Substitutions in a minibinder against a PadR family regulator

The target was a PadR family transcriptional regulator from Eubacteriales.

Target sequence: MGNKSYFFSGITDILILAILCKHDSYVYEIVKFIKENSNGCLSISQNTVYAVTYKLVNEGKISEYSKLVGKKRTRIYYHIEDDGKKYYKNLLDSFQDAYNGVESILKVLKKRDVNESTCL

Starting binder sequence: DSEAEREFLKELFKLLEEFVEEVKTTDDDEIDLLFEQYQHKYFRLLMRYFEELKKEDDDDDDDDDDFEDIFRFVDSLNNIFNKILERLLEEYRQ

Predicted structure:
């Protein structure tokens, strides 16, 4: 199994909470959405989503409920709570600050490279 | 070797038995949902077991345990369970 190394805990929380801010969702839908909409750049396993949603439920940031979705079968859905929305906003702000900092540093280094040396 | 381990194994065998029975009576268009349900049930069982193991440990100073290692261990067990579910289903789909 190719190990893409670890996920940042904050990035995973941000993505799951961002989805739940738009609509209630379930584990398979979250995994599929992230894979399909990140151009393959972010691969968050089903097990990671299970673990993060478990943690977020225990922390009171999201809640879960069962919904009938087949003839007799139910699916576990997640709903974001007010504390989860506050947590998401803080995480997103922190991530954007970090991203802007990294981008600023990279721009300085590129300007010191008078020629773009090579592709990539 | 502990009561938590015995209870976990008892619940695991019950879960697998229930899965086999449901495979026999689940329409083809709901098999993926059946898998989803049992993968989730197993994950909850494993997390409950893991939490019981942590209660039995008095770890008041080793809180900086590698979180990545704990997730990797749990991830491996979930992947093994998924392979067991796939094998149990394989004959039905053929």
């Amino acid at each position: 199994m190719g190990n893409k190394s670890y996920f940042f805990s904050g990035i995973t929380d941000i993505l799951i909470l961002a989805i739940l801010c738009k609509h209630d969702s379930y584990v398979y839908e979250i995994v599929k959405f992230i894979k399909e909409n990140s151009n393959g750049c972010l691969s968050i396993s089903q097990n990671t989503v299970y673990a993060v949603t478990y943690k977020l439920v225990n922390e009171g940031k999201i809640s879960e409920y069962s919904k009938l979705v087949g003839k007799k079968r139910t699916r576990i859905y997640y709903h974001i709570e007010d504390d989860g929305k506050k947590y998401y906003k803080n995480l997103l702000d922190s991530f954007q600050d970090a991203y802007n900092g990294v981008e600023s540093i990279l721009k300085v280094l590129k300007k010191r490279d008078v020629n773009e040396s090579t592709c990539l | 070797d502990s009561e938590a381990e015995r209870e976990f194994l008892k619940e695991l065998f019950k879960l697998l038995e229930e899965f086999v029975e449901e495979v026999k009576t689940t329409d083809d268009d709901e098999i993926d949902l059946l898998f989803e349900q049992y993968q989730h049930k197993y994950f909850r069982l494993l997390m409950r077991y893991f939490e019981e193991l942590k209660k039995e440990d008095d770890d008041d100073d080793d809180d900086d345990d590698d979180f990545e290692d704990i997730f990797r261990f749990v991830d491996s067990l979930n992947n093994i369970f998924n392979k067991i579910l796939e094998r149990l289903l394989e004959e039905y789909r053929q």

All structures and binding effects described here were computed, and none was measured.

Round 1 applied E36Y+Q37Y to the starting design, the first reference, and predicted affinity was far lower. In the binder's second helix, E36 had formed a salt bridge with target R75 and rested against target Y28, while Q37 had hydrogen-bonded to target R73 and the backbone of target T74. With both tyrosines present, the binder could not be placed reliably on the target. Lost charge pairing or added bulk may have been responsible, but the two substitutions could not be judged separately.

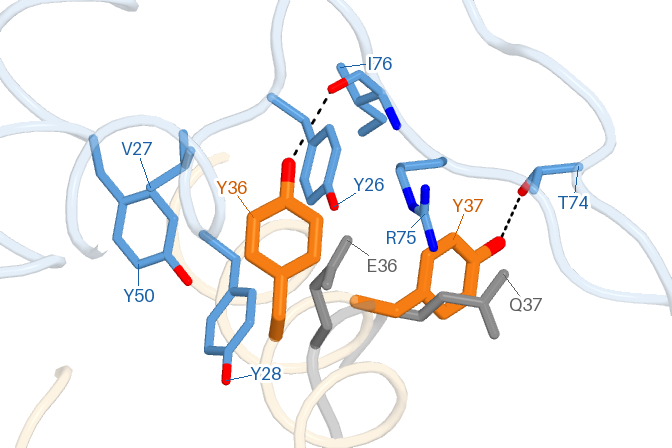
Binder E36Y+Q37Y, with old side chains in gray, new ones in orange and target residues, including Y28, T74 and R75, in blue. Throughout, dashed lines are the polar contacts of just the one model drawn; the text follows the consensus of the predictions, so the two can differ.

In round 2, H40V was predicted to impair binding. Binder H40, in the middle of helix 2, had lain against target Y50 and I76, whereas valine reached only Y50. The short, branched side chain was probably unable to span both residues as the imidazole ring had. Histidine was retained.

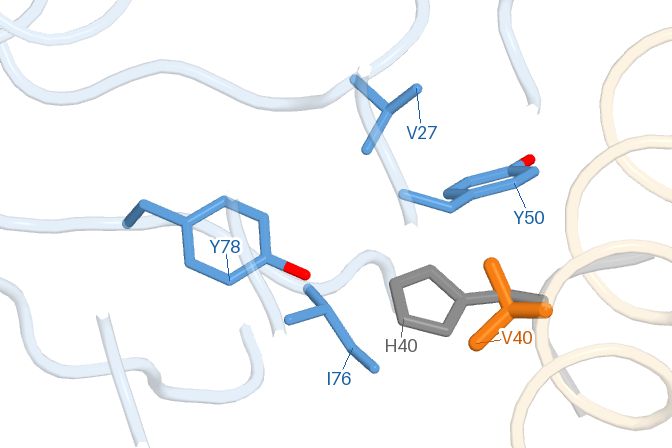
Binder H40V with target V27, Y50, I76 and Y78.

Round 3 tested E36I alone, and the variant was predicted to bind much more weakly than the reference. Isoleucine had no carboxylate to take over the salt bridge to target R75, and no dependable model of the complex emerged. Changing position 36 was therefore enough to cause a large predicted loss, which suggested that a hydrophobic side chain was a poor replacement for an acid beside this arginine.

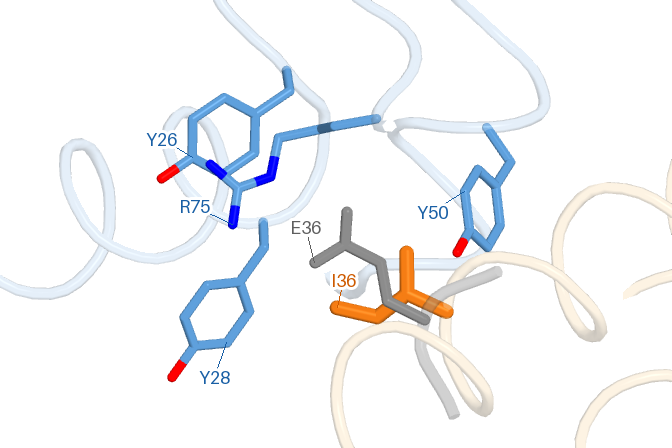
Binder E36I with target Y26, Y28, Y50 and R75.

E36T+R72L, in round 4, was expected to reduce affinity sharply. Binder R72, in helix 3, had made no consistent contact with the target, while E36 again gave up its pairing with target R75. The binding mode was too uncertain for new contacts to be assigned. Threonine, though polar, is short and uncharged, so the result fitted a need for the acid, although an effect of R72L could not be excluded. The starting design remained the reference.

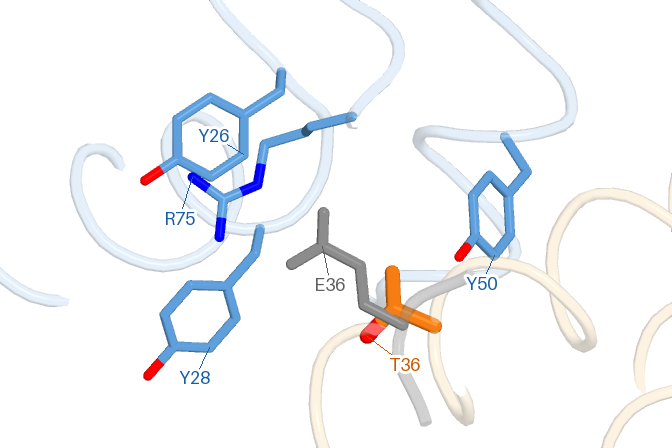
Binder E36T with target Y26, Y28, Y50 and R75.

Round 5 introduced R48K+N78F, and this design was predicted to bind more tightly. Binder position 48, in helix 2, had no lasting target contact as either arginine or lysine. In helix 3, N78 had touched and hydrogen-bonded to target N47. Phenylalanine gave up the hydrogen bond but lay against both N47 and target Y50, while elsewhere binder E36 lost its contact with target Y28. An aromatic ring covering part of the tyrosine was a plausible source of the gain, though neither substitution was tested alone. Both were carried forward in the new reference.

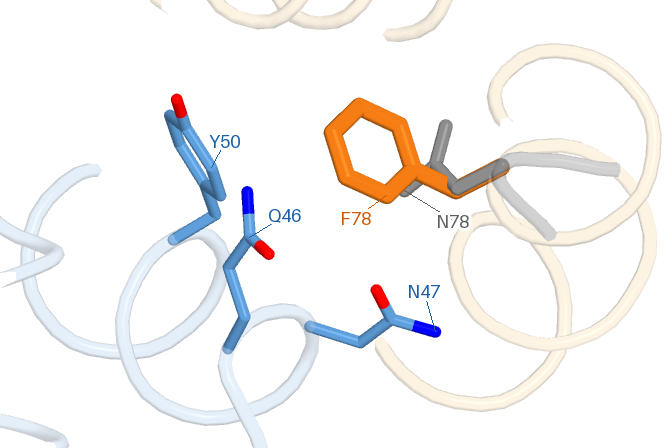
Binder N78F with target Q46, N47 and Y50.

With Q37K in round 6, predicted affinity was much lower. In the reference, binder Q37 had hydrogen-bonded to target R73 and T74. Lysine lost those bonds and put a positive charge close to the positive R73, making repulsion a likely explanation. Nearby, binder L34 lost contact with target R73, and binder E36 no longer packed against target R75. New contacts, including binder Q39 with target Y50, evidently did not compensate, and the substitution was dropped.

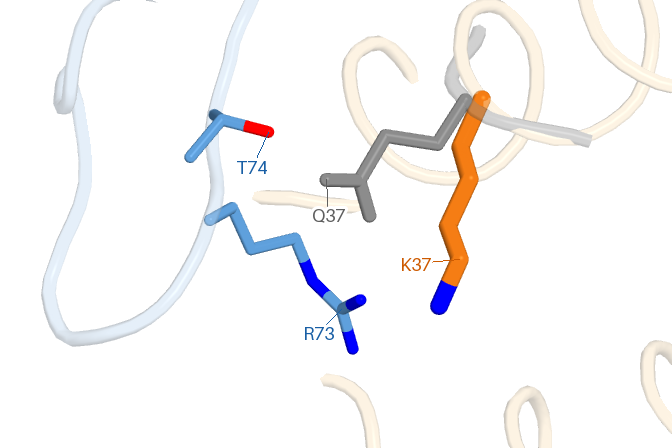
Binder Q37K with target R73 and T74.

Round 7, E68Q, left predicted affinity essentially unchanged. Binder E68, in helix 3, had no persistent partner in this reference, and glutamine only grazed target Y6. The charge at this position seemed to matter little, and the reference kept its glutamate.

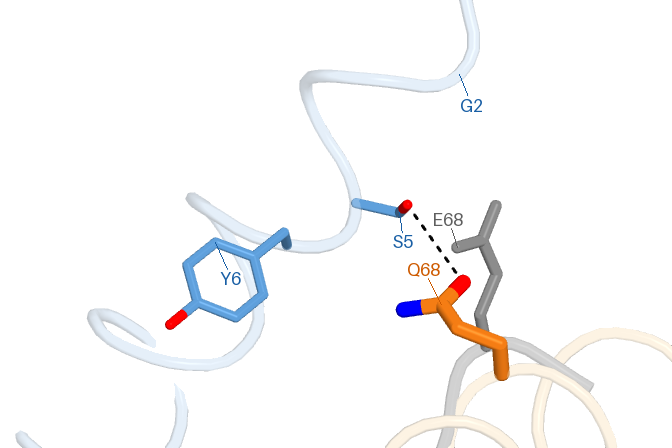
Binder E68Q with target G2, S5 and Y6.

In round 8, Q37E was predicted to improve binding. The glutamine's hydrogen bonds to target R73 and T74 gave way to a salt bridge with R73 and packing against T74. Glutamate has nearly the same shape and reach as glutamine but carries a negative charge, so this result and the lysine result together pointed to charge complementarity with R73.

The gain came despite losses elsewhere: binder T26 no longer hydrogen-bonded to target R73, binder E30 lost its salt bridge to the same arginine, and binder E36 stopped packing against target R75 while keeping its salt bridge. A well-placed charge apparently outweighed these. The design carrying Q37E+R48K+N78F became the reference.

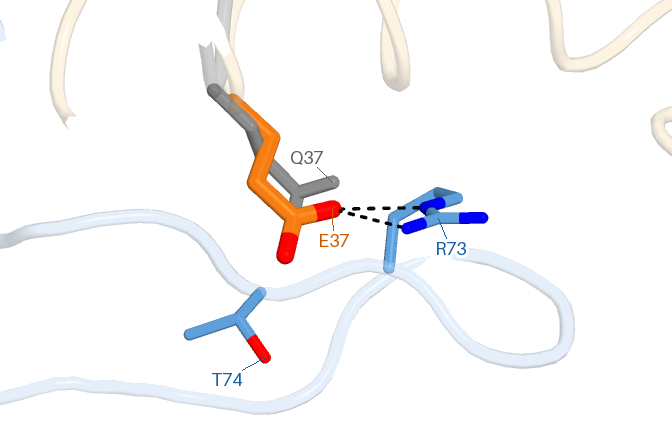
Binder Q37E with target R73 and T74.

Round 9 combined E36Y+D75S, and the variant was predicted to bind worse. In place of the salt bridge to target R75, binder Y36 leaned on target Y28 and Q46 and made a backbone hydrogen bond with target Y50. In helix 3, serine did not maintain the hydrogen bond from binder D75 to target N47. The binder also shifted on the target, bringing its L33 against target Y26 and Y28 and breaking the salt bridges from binder E22 to target R73 and from binder D27 to target K71. The added packing seemed a poor exchange for the polar contacts, but the cost could not be divided between the substitutions. Neither was kept.

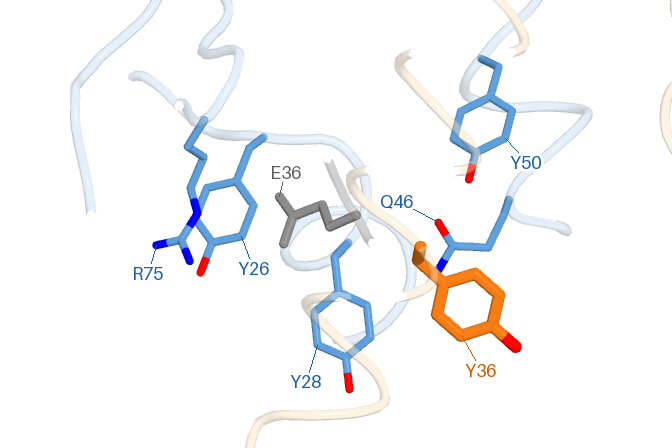
Binder E36Y with target Y26, Y28, Q46, Y50 and R75.

For F43V+E68Q, in round 10, predicted affinity was far lower. Binder F43, in helix 2, had rested on target Y50 and Y54, and valine kept only Y50. Binder E68, which hydrogen-bonded to target S5 in this reference, became a glutamine that merely brushed it. Binder Q39 also traded its packing against target Y28 and its hydrogen bond to target Q46 for contact with Y50. Since E68Q had been neutral in the previous reference, F43V was the likelier cause, although this round did not isolate it.

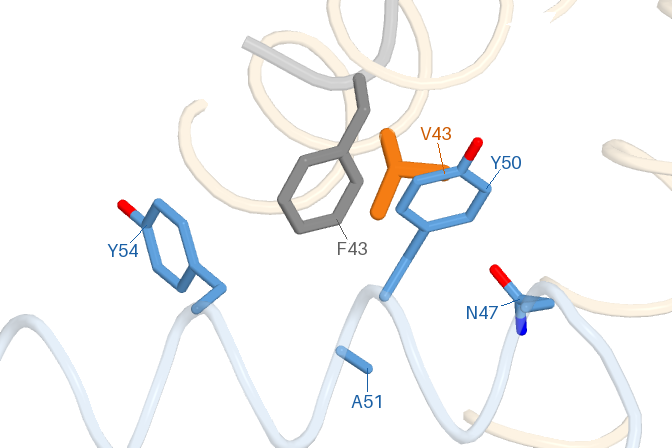
Binder F43V with target N47, Y50, A51 and Y54.

Q94N, in round 11, was predicted to bind about as well as the reference. This was the binder's last residue, in a loop, and neither amide engaged the target in any sustained way. The substitution was not adopted.

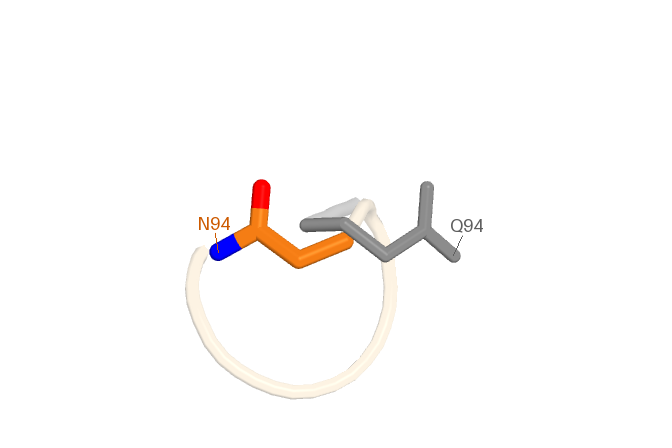
Binder Q94N, with no target residue near enough to be drawn.

Round 12 tested F43V by itself, and it was predicted to impair binding severely. Valine again touched target Y50 but not Y54. The effects extended to other binder residues, with Q39 leaving target Y28 and F67, in helix 3, leaving target S9 and A51. Binder R44 came to lie against Y54 without rescuing the design. This substitution alone was thus sufficient for a large predicted loss, probably because the phenyl ring covered a surface across both tyrosines that a small hydrophobic group could not.

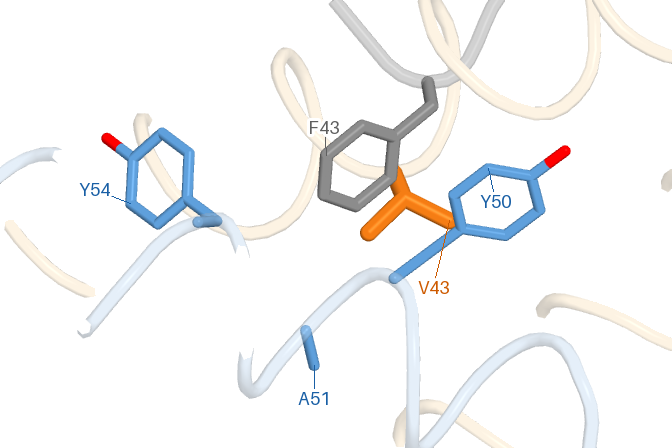
Binder F43V with target Y50, A51 and Y54.

In round 13, R72K had no appreciable effect on predicted affinity. The exchange preserved the positive charge at a helix 3 position where neither side chain held a regular contact with the target. The reference stayed as it was.

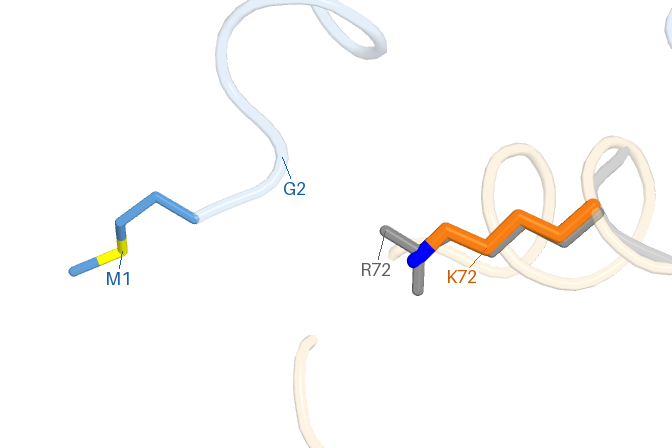
Binder R72K with target M1 and G2.

Round 14 paired F43V+D64E, and the design was predicted to bind far more weakly. Binder position 43 once more lost target Y54, and the same contacts of binder Q39 and F67 disappeared as in round 12. Binder D64, in helix 3, had only skimmed target Y6, and the longer glutamate found no stable partner. The outcome resembled that of F43V alone, with no sign that D64E offset it, and both were discarded.

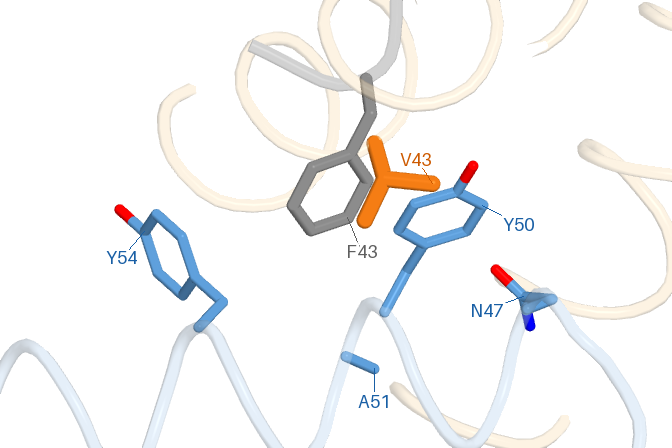
Binder F43V with target N47, Y50, A51 and Y54.

D65Q+V74Y, in round 15, was expected to reduce affinity. Both positions lay in binder helix 3. D65 had made marginal contact with target Y6 and V74 had sat against target N47, but neither replacement kept a consistent contact. Binder D75 and F78 gained packing against N47, while binder F67 lost target S9 and V52 and binder Q39 lost its packing against target Y28. Tyrosine may have been too large for the valine's place, although D65Q could also have contributed. The pair was not retained.

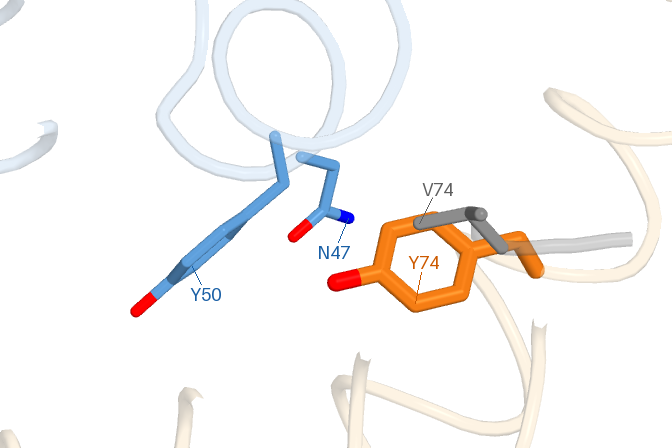
Binder V74Y with target N47 and Y50.

Round 16 made the substitution E37D, and predicted affinity was lower. Aspartate still formed a salt bridge with target R73 and also packed against it, but no longer touched target T74. Among other rearrangements, binder T26 regained its hydrogen bond to R73, while binder E30 lost target G70 and binder L33 lost target V69. Because the charge was unchanged, the extra methylene of glutamate appeared to matter, perhaps by letting the side chain reach R73 while lying along T74. Glutamate stayed.

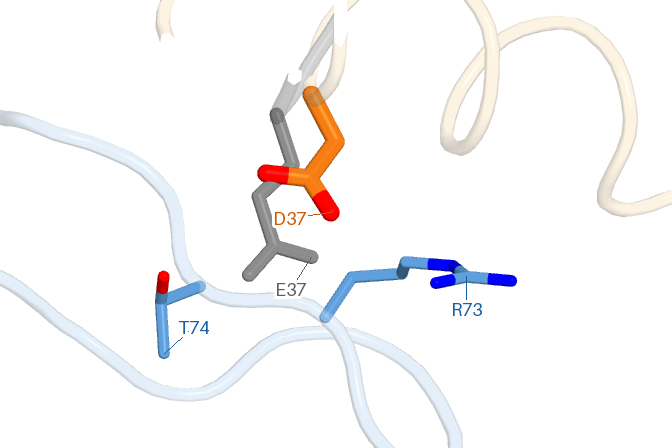
Binder E37D with target R73 and T74.

The best design overall was the reference established in round 8, carrying Q37E+R48K+N78F. It was predicted to bind much more tightly than the starting design, and its interface was modelled with confidence.

Final binder sequence: DSEAEREFLKELFKLLEEFVEEVKTTDDDEIDLLFEEYQHKYFRLLMKYFEELKKEDDDDDDDDDDFEDIFRFVDSLFNIFNKILERLLEEYRQ

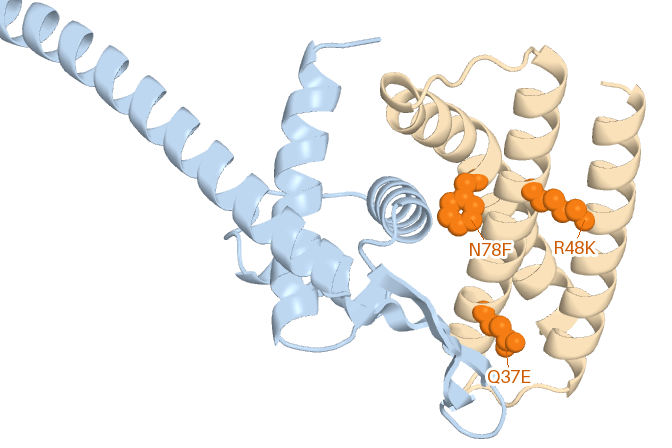
The whole final complex, with the target in pale blue, the binder in pale orange and the side chains changed by Q37E+R48K+N78F as orange spheres.

Taken together, the predictions favored acidic binder residues facing the target's basic stretch from K71 to R75. At binder position 37, beside target R73, glutamate was preferred to both neutral glutamine and shorter aspartate, and lysine was strongly disfavored. Glutamate was also favored at position 36, opposite target R75, since every variant that replaced it was predicted to bind worse. Binder E22 and D27 made further salt bridges to this stretch in the final model but were never varied.

Against target Y50 and Y54, the predictions favored ring-shaped side chains on the binder: phenylalanine at 43 across both tyrosines, histidine at 40 against Y50 and target I76, and probably phenylalanine at 78, which was tested only together with R48K. Valine at 40 or 43 was a change to avoid, especially at 43. Keeping binder V74 and D75 beside target N47 was also favored, on the weaker evidence of paired substitutions. Conservative changes at binder positions 68, 72 and 94 made little difference to predicted binding.